User: The target is a bacterial heavy metal-binding protein, and the binder is a nanobody.
Target sequence: MNDIELTITGMTCEHCVRAVTQALEGVPGVSKAEVTLKPGKAIVYGQTDATPLIAAVEKEGYQAEVQG
Starting nanobody, the first template, numbered sequentially: QVQLVESGGGLVQAGDSLRLSCAASGLTSNDYIMGWFRQAPGREREFVASILWSTGRSYGTDSVKGRFAISRDNAKNTMYLQMNSLKPEDTAVYYCAARLLDDDRPGYSYWGQGTQVTVSS

The two are predicted to dock like this:
């Protein structure tokens, strides 16, 4: 299963969810990102490392951590 | 109104250190994320590091990991970027930015004017 779960801090509305989804899906190797607001998290599918996913989210003004 | 003012930039040689400061005013709670971005001539602006103000949890990109450290001083409402082992490729205008956590707008909404860092070989 090629998925990575991230806990995301700072999402307060559906605009935030859309922005985070677009940021994650823009990372090379990502096929899909499922982002939820409550709880704030993302499940990212594809063949990528967590590091570029975290960077993509953080540069948009949110915080991300890998769930272990 | 929120204002961000960077300082601490300058001309240094490769291997030197610099500490950038970002003084913030108009932020009335601890519910924000602050970050550092940089932009070299002819290149897109690049995310460098961020810090969650309420906890101090920080993240730095791989390109600067181990060399740059972001921190904050709550009493002064000031974020810092300690830049060690500087390389010519770190030459850029460095911007601080802030996002309020309750902001409906995606991304960082507040930006400083930038401070120039030039690293000569």

Advisor: Every structure and effect discussed here is computed by a structure prediction model, not measured, and real binding may differ.

User: Round 1 is Y59F. In the template, the binder's Y59, in CDR2, packs against I54, A55 and E58 of the target. Would you classify this change as affinity-enhancing, affinity-reducing or neutral?

Advisor: Affinity-enhancing, by prediction, so F59 joins the template. The new ring packs on the target's T51, I54 and A55, while its contact with E58 drops out. Nearby, the binder's R57 loses two H-bonds to Q63, so the gain is not a matter of more polar contacts. A likely reason is that phenylalanine, lacking tyrosine's hydroxyl, is better suited to the nonpolar I54 and A55.

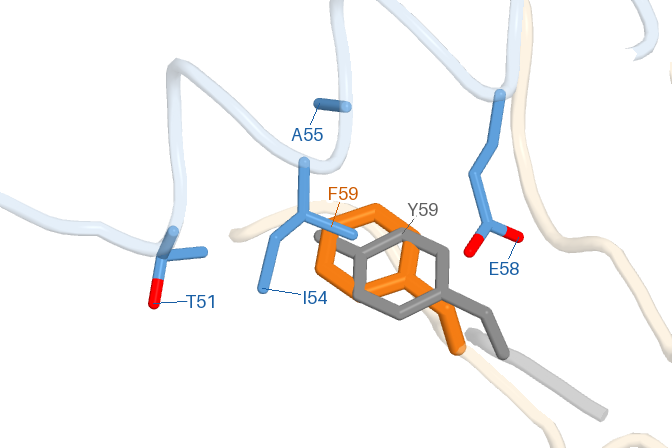
Y59F with target residues T51, I54, A55 and E58; the old side chain is gray, the new one orange and the target's residues blue. Dashes in these pictures mark polar contacts in a single prediction; a bond that most other predictions lack is treated as absent in the text.

User: Round 2 pairs D102L with G107P, both in CDR3. The binder's D102 only grazes the target's T12, while G107 forms a backbone-to-backbone H-bond with E60. Does the pair weaken or strengthen the grip on the target?

Advisor: It is predicted to weaken it, and by a lot, so the template stays as it was. The model finds no reliable placement for this variant, which leaves no new contacts to read. Proline restricts the backbone, so it may disturb the pairing with E60, but D102L came along with it and the two effects can't be separated.

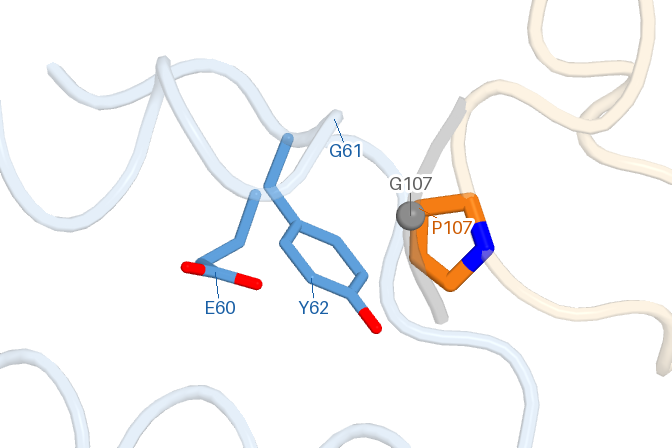
G107P with target residues E60, G61 and Y62.

User: Round 3 is I33F in CDR1 with L52M in CDR2. On the template, the binder's I33 packs on G61 and Q63 of the target, and L52 on Q63. Is predicted binding increased, decreased or unchanged?

Advisor: Increased, according to the prediction, and both changes are carried forward. F33 now covers the target's E58, G61, Y62 and Q63, whereas M52 still packs on Q63 alone. The binder's F47 also picks up A55, though R99 loses its H-bond to the backbone of G10. The wider, aromatic face of F33 may explain much of this, but the pair was only tried together, so M52 could contribute too.

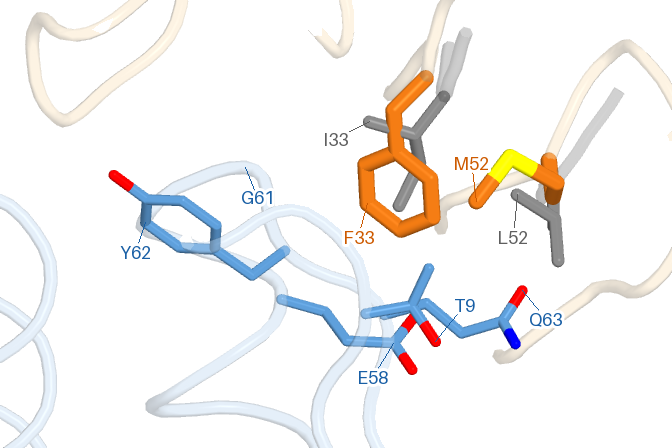
I33F and L52M with target residues T9, E58, G61, Y62 and Q63.

User: Round 4 is L101F in CDR3. The binder's L101 sits lightly against G10 and T12 of the target. Affinity-enhancing, affinity-reducing or neutral?

Advisor: Affinity-reducing, by prediction, and L101 stays. F101 actually packs more firmly, on the target's T9 and G10, so the listed contacts don't explain the loss. Phenylalanine's extra bulk may cost something that they don't show.

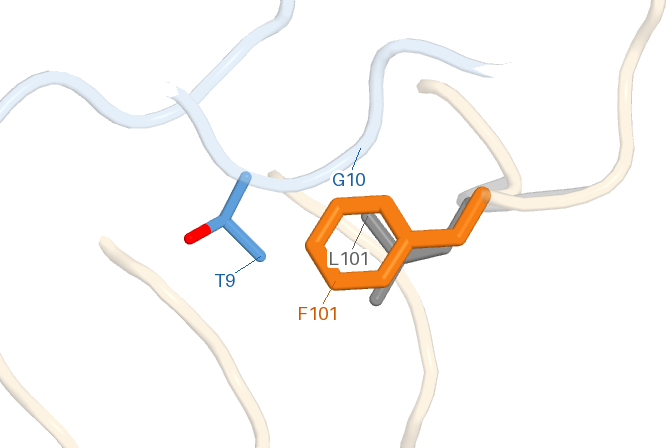
L101F with target residues T9 and G10.

User: Round 5 is S50M in CDR2. The binder's S50 makes an H-bond to the target's E58. Would methionine there weaken or strengthen the grip?

Advisor: Weaken it, with a large predicted loss, so the template keeps S50. The modelled complex is too uncertain to show where M50 would go. Methionine's side chain is nonpolar and can't replace serine's H-bond to the charged E58, which is the probable problem.

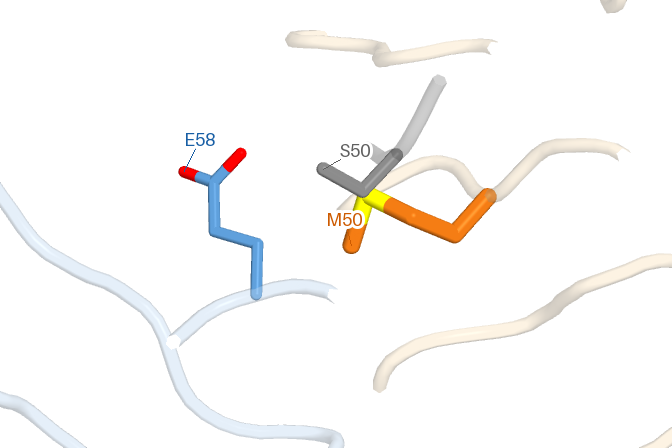
S50M with target residue E58.

User: Round 6 combines R57T in CDR2 with Y108F in CDR3. The binder's R57 forms a salt bridge with the target's E58, packs on Q63 and H-bonds to the backbone of A64. Y108 H-bonds to the backbone of E58 and packs on K59, E60 and G61. Does predicted binding increase, decrease or stay unchanged?

Advisor: It decreases sharply in the prediction, and neither change is kept. No dependable binding arrangement emerges. Threonine has no charge to pair with E58, and phenylalanine has no hydroxyl for Y108's H-bond, so either loss could matter. This round alone can't say which does.

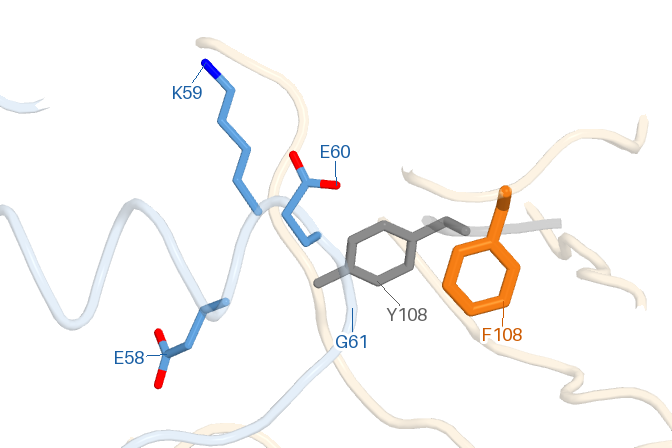
Y108F with target residues E58, K59, E60 and G61.

User: Round 7 makes three changes: N30S in CDR1, T55S in CDR2 and D104L in CDR3. The binder's N30 and T55 have no steady contact with the target, and D104 lies loosely near T12, C13, H15 and C16. How would you classify the set: affinity-enhancing, affinity-reducing or neutral?

Advisor: Affinity-enhancing, by prediction, and all three enter the template. S30 and S55 still have no steady contact, and L104 touches T12 and C13 only lightly. Around them, the binder's R99 regains its H-bond to the backbone of G10, P106 moves from A19 to C16, and G107's backbone now H-bonds to Y62 instead of E60. Losing a negative charge at 104 may help, but the contacts don't show which of the three changes matters.

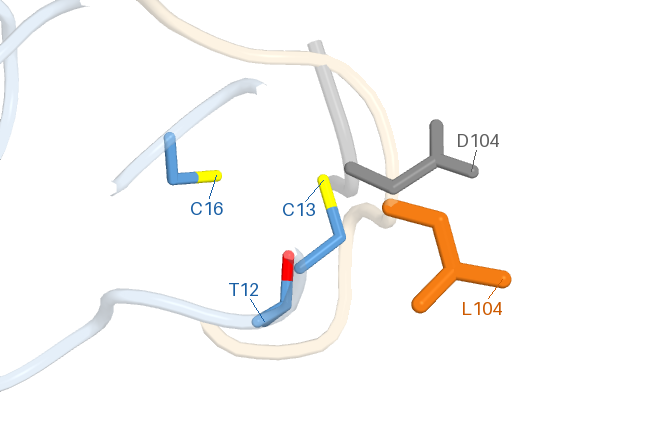
D104L with target residues T12, C13 and C16.

User: Round 8 is R105K with P106Y, both in CDR3. The binder's R105 lies at the edge of the contact, near C16 and Y62 of the target, while P106 packs on H15 and C16. Is the grip weakened or strengthened?

Advisor: Weakened, and heavily, in the prediction; R105 and P106 remain. The model can't settle on a position for the variant. Lysine keeps arginine's positive charge, whereas tyrosine is much larger than proline and may not fit against H15 and C16. That makes P106Y the likelier culprit, though the pair doesn't prove it.

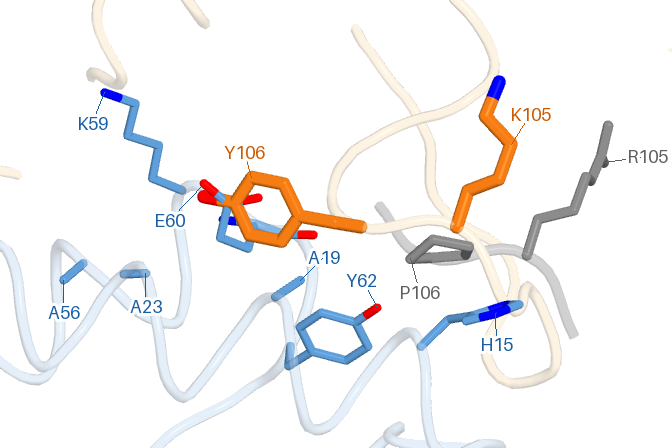
P106Y and R105K, laid onto the earlier design's pose, with target residues H15, A19, A23, A56, K59, E60 and Y62.

User: Round 9 has F33L in CDR1, F59Y in CDR2 and Y108W in CDR3. In the template, the binder's F33 packs on E58, G61, Y62 and Q63 of the target; F59 on T51, I54, A55 and E58; and Y108 on K59, E60 and G61, with an H-bond to the backbone of E58. Increased, decreased or unchanged binding?

Advisor: Decreased by a wide margin, as predicted, so the template is unchanged. L33 keeps only G61 and Y62, and Y59 only I54. W108 still packs on E60 and G61, but its H-bond moves to the backbone of K59. The binder's R57 also loses its salt bridge with E58. The smaller L33 plausibly covers less of the target, but the three effects can't be divided.

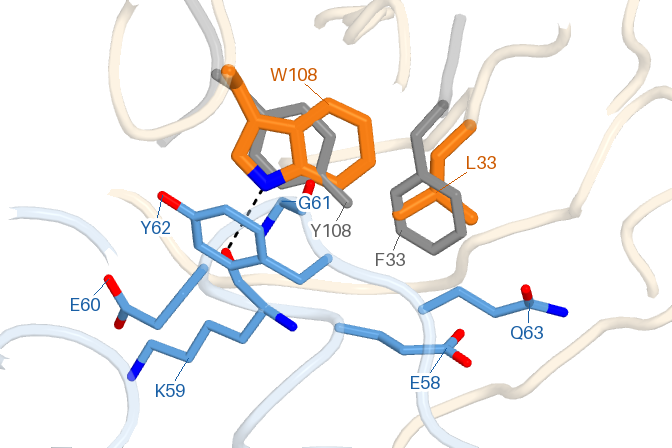
Y108W and F33L with target residues E58, K59, E60, G61, Y62 and Q63.

User: Round 10 returns to CDR3 with L101I. The binder's L101 still rests lightly near G10 and T12 of the target. Enhancing, reducing or neutral?

Advisor: Neutral, by prediction, and the template keeps L101. I101 has the same light contacts with G10 and T12. Leucine and isoleucine are alike in size and both nonpolar, so little changes at this spot.

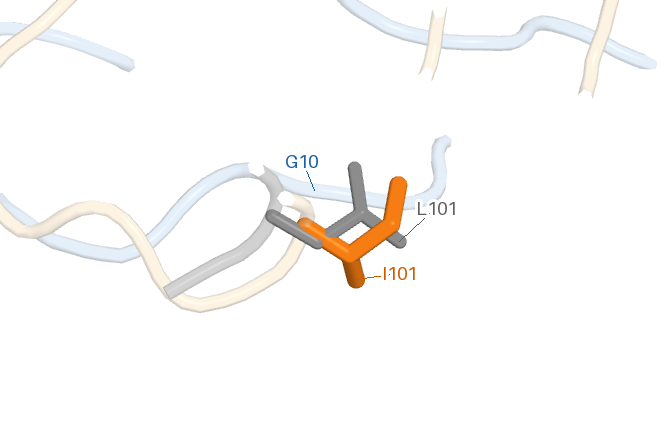
L101I with target residue G10.

User: Round 11 is F59Y in CDR2 plus P106M in CDR3. The binder's F59 packs on T51, I54, A55 and E58 of the target, and P106 on H15 and C16. Would this weaken or strengthen the hold?

Advisor: The prediction is a much weaker hold, and both changes are dropped. Y59 gains an H-bond to the backbone of T51 and still packs on T51, I54 and A55, but not E58. M106 packs on the same two residues as P106. Elsewhere, the binder's F47 loses A55 and D62 loses T51. Tyrosine's added polarity may suit this nonpolar patch less well, but P106M could share the blame.

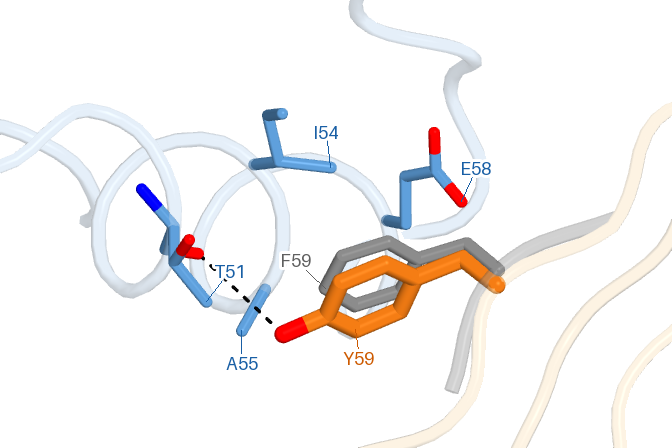
F59Y with target residues T51, I54, A55 and E58.

User: Round 12 is F33P, a single change in CDR1. The binder's F33 spans E58, G61, Y62 and Q63 of the target. What happens to predicted binding: increased, decreased or unchanged?

Advisor: Decreased, with a large predicted drop, so F33 stays. P33 packs on G61 alone. The binder's P106 shifts from H15 and C16 to A19, and R99 loses its H-bond to the backbone of G10. Proline is smaller and not aromatic, so it probably can't cover the surface that F33 does.

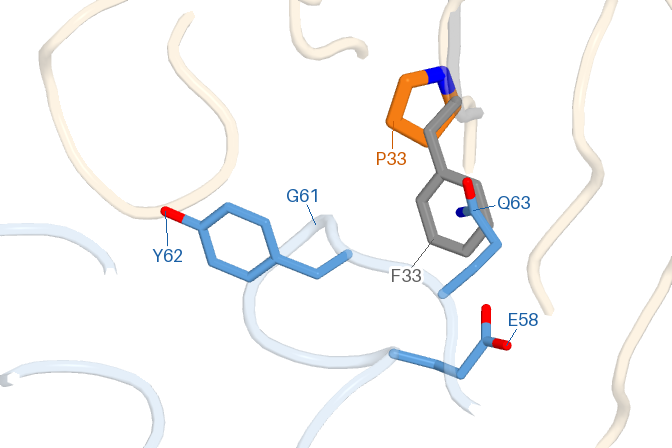
F33P with target residues E58, G61, Y62 and Q63.

User: Round 13 joins S50G in CDR2 with L104F in CDR3. The binder's S50 H-bonds to the target's E58, and L104 lightly touches T12 and C13. Affinity-enhancing, affinity-reducing or neutral?

Advisor: Affinity-reducing, strongly so in the prediction, and the template holds. Again the pose is too unsure to interpret. Glycine has no side chain to make the H-bond to E58, which fits the loss seen with S50M, but L104F may also contribute.

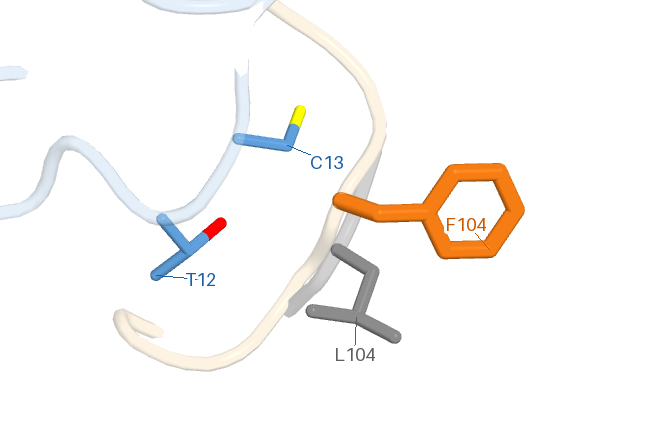
L104F with target residues T12 and C13.

User: Round 14 is R99T in CDR3. The binder's R99 H-bonds to the backbone of G10 and to T12 of the target, and packs on G61 and Y62. Does threonine weaken or strengthen the grip?

Advisor: It weakens it greatly, by prediction, and R99 is retained. The variant has no trustworthy modelled pose. Threonine is much shorter and uncharged, so it probably can't keep up arginine's several contacts at once.

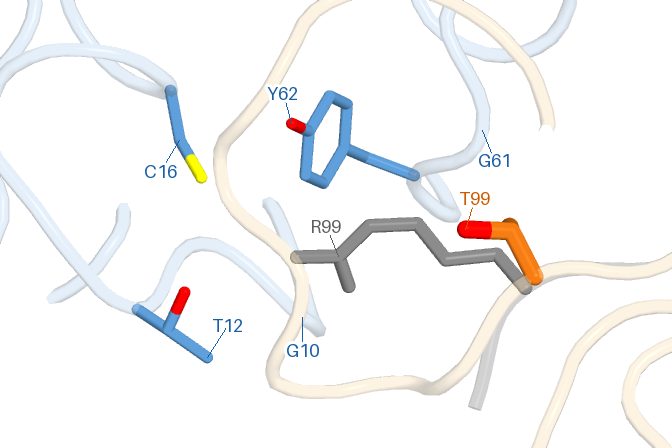
R99T, laid onto the earlier design's pose, with target residues G10, T12, C16, G61 and Y62.

User: Round 15 is F59L in CDR2. The binder's F59 packs on T51, I54, A55 and E58 of the target. Increased, decreased or unchanged?

Advisor: Decreased, again by a large predicted margin, so F59 stays. The model gives no firm placement for L59. Leucine is nonpolar too, so greasiness alone doesn't seem to be enough here; the flat aromatic ring probably matters as well.

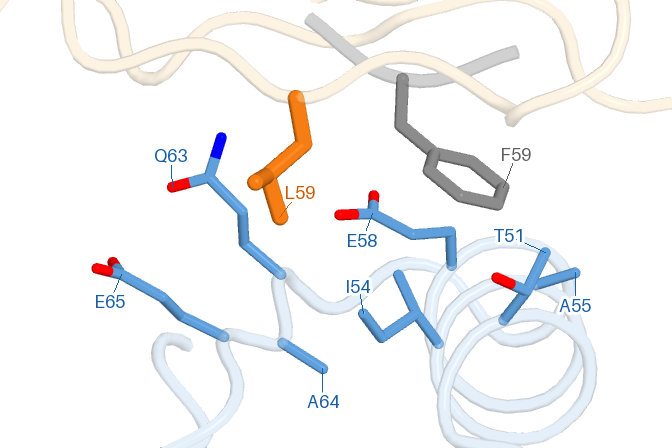
F59L with target residues T51, I54, A55, E58, Q63, A64 and E65.

User: Round 16 is R57F in CDR2. The binder's R57 has salt bridges with E58 and E65 of the target, packs on Q63 and H-bonds to the backbone of A64. Would phenylalanine be affinity-enhancing, affinity-reducing or neutral?

Advisor: Affinity-reducing, with a severe predicted loss, and R57 remains. No convincing pose comes out of the model. Phenylalanine has size but no positive charge, so it can't answer the two glutamates, which is the likely reason.

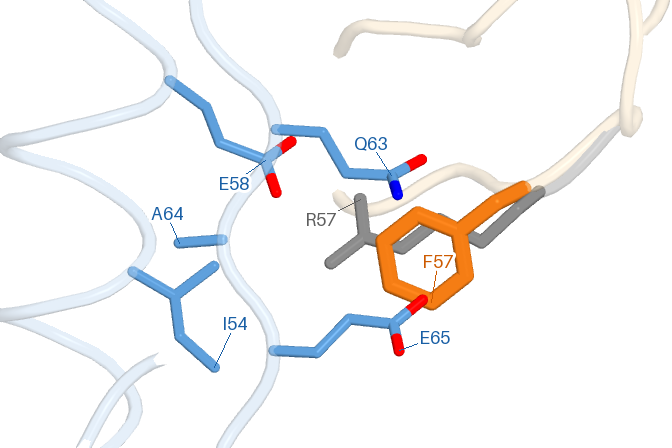
R57F, laid onto the earlier design's pose, with target residues I54, E58, Q63, A64 and E65.

User: Round 17 is F33I in CDR1, F59Y in CDR2 and L104D in CDR3. The binder's F33 packs on E58, G61, Y62 and Q63 of the target; F59 on T51, I54, A55 and E58; and L104 brushes T12 and C13. Is the grip weakened or strengthened?

Advisor: Weakened, and by a great deal, in the prediction; none of the three is adopted. I33 reaches only Y62, and Y59 packs on I54, A55 and E58. D104's backbone gains an H-bond to H15, and other new H-bonds appear around R57, R99 and L101. Meanwhile, the binder's F37 loses K59, F47 loses A55 and D62 loses T51. Reduced nonpolar and aromatic packing may outweigh the added H-bonds, but the shares of the three changes are unknown.

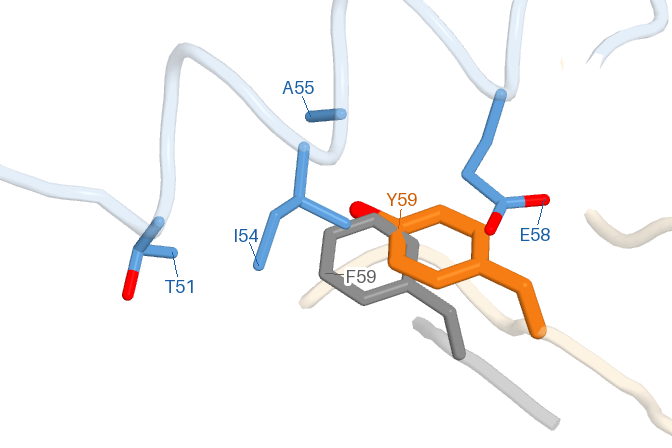
F59Y with target residues T51, I54, A55 and E58.

User: Which design is best overall, and what does this target want from a binder?

Advisor: The best is the template as it stood after round 7, carrying N30S, I33F, L52M, T55S, Y59F and D104L. It is predicted to bind far better than the starting nanobody, though its modelled interface is only moderately confident.
Best design: QVQLVESGGGLVQAGDSLRLSCAASGLTSSDYFMGWFRQAPGREREFVASIMWSSGRSFGTDSVKGRFAISRDNAKNTMYLQMNSLKPEDTAVYYCAARLLDDLRPGYSYWGQGTQVTVSS

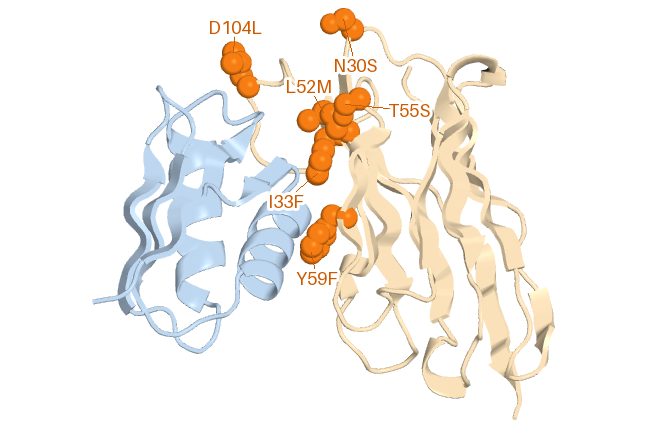
The whole final complex, with the target pale blue, the binder pale orange and the side chains that differ from the start shown as orange spheres.

User: And the lessons, position by position?

Advisor: The predictions favor aromatic rings at two places on the binder. Position 59 wants phenylalanine against the target's T51, I54, A55 and E58: leucine alone is much worse, and tyrosine was the weaker choice in round 1. Position 33 also favors phenylalanine, across E58, G61, Y62 and Q63. Proline alone fails there, and leucine and isoleucine did badly only in company with other changes.

They also favor keeping the polar anchors. R57 answers the negative charges of E58 and E65, R99 holds G10 and T12 while packing on G61 and Y62, and S50 H-bonds to E58. Replacing any of these with a residue that can't do the same job is predicted to be costly. Y108 probably belongs with them, but it was never changed alone.

In CDR3, position 101 accepts leucine or isoleucine but not the bulkier phenylalanine. P106 and G107 look best left alone, and leucine at 104 seems favorable, though those three rest on combined changes. M52 is likewise untested by itself.

What to avoid, then, is giving up charge or H-bonding around E58, shrinking the ring at 33 or 59, and assuming that more contacts mean tighter binding: F101 gained packing and was still predicted to be worse.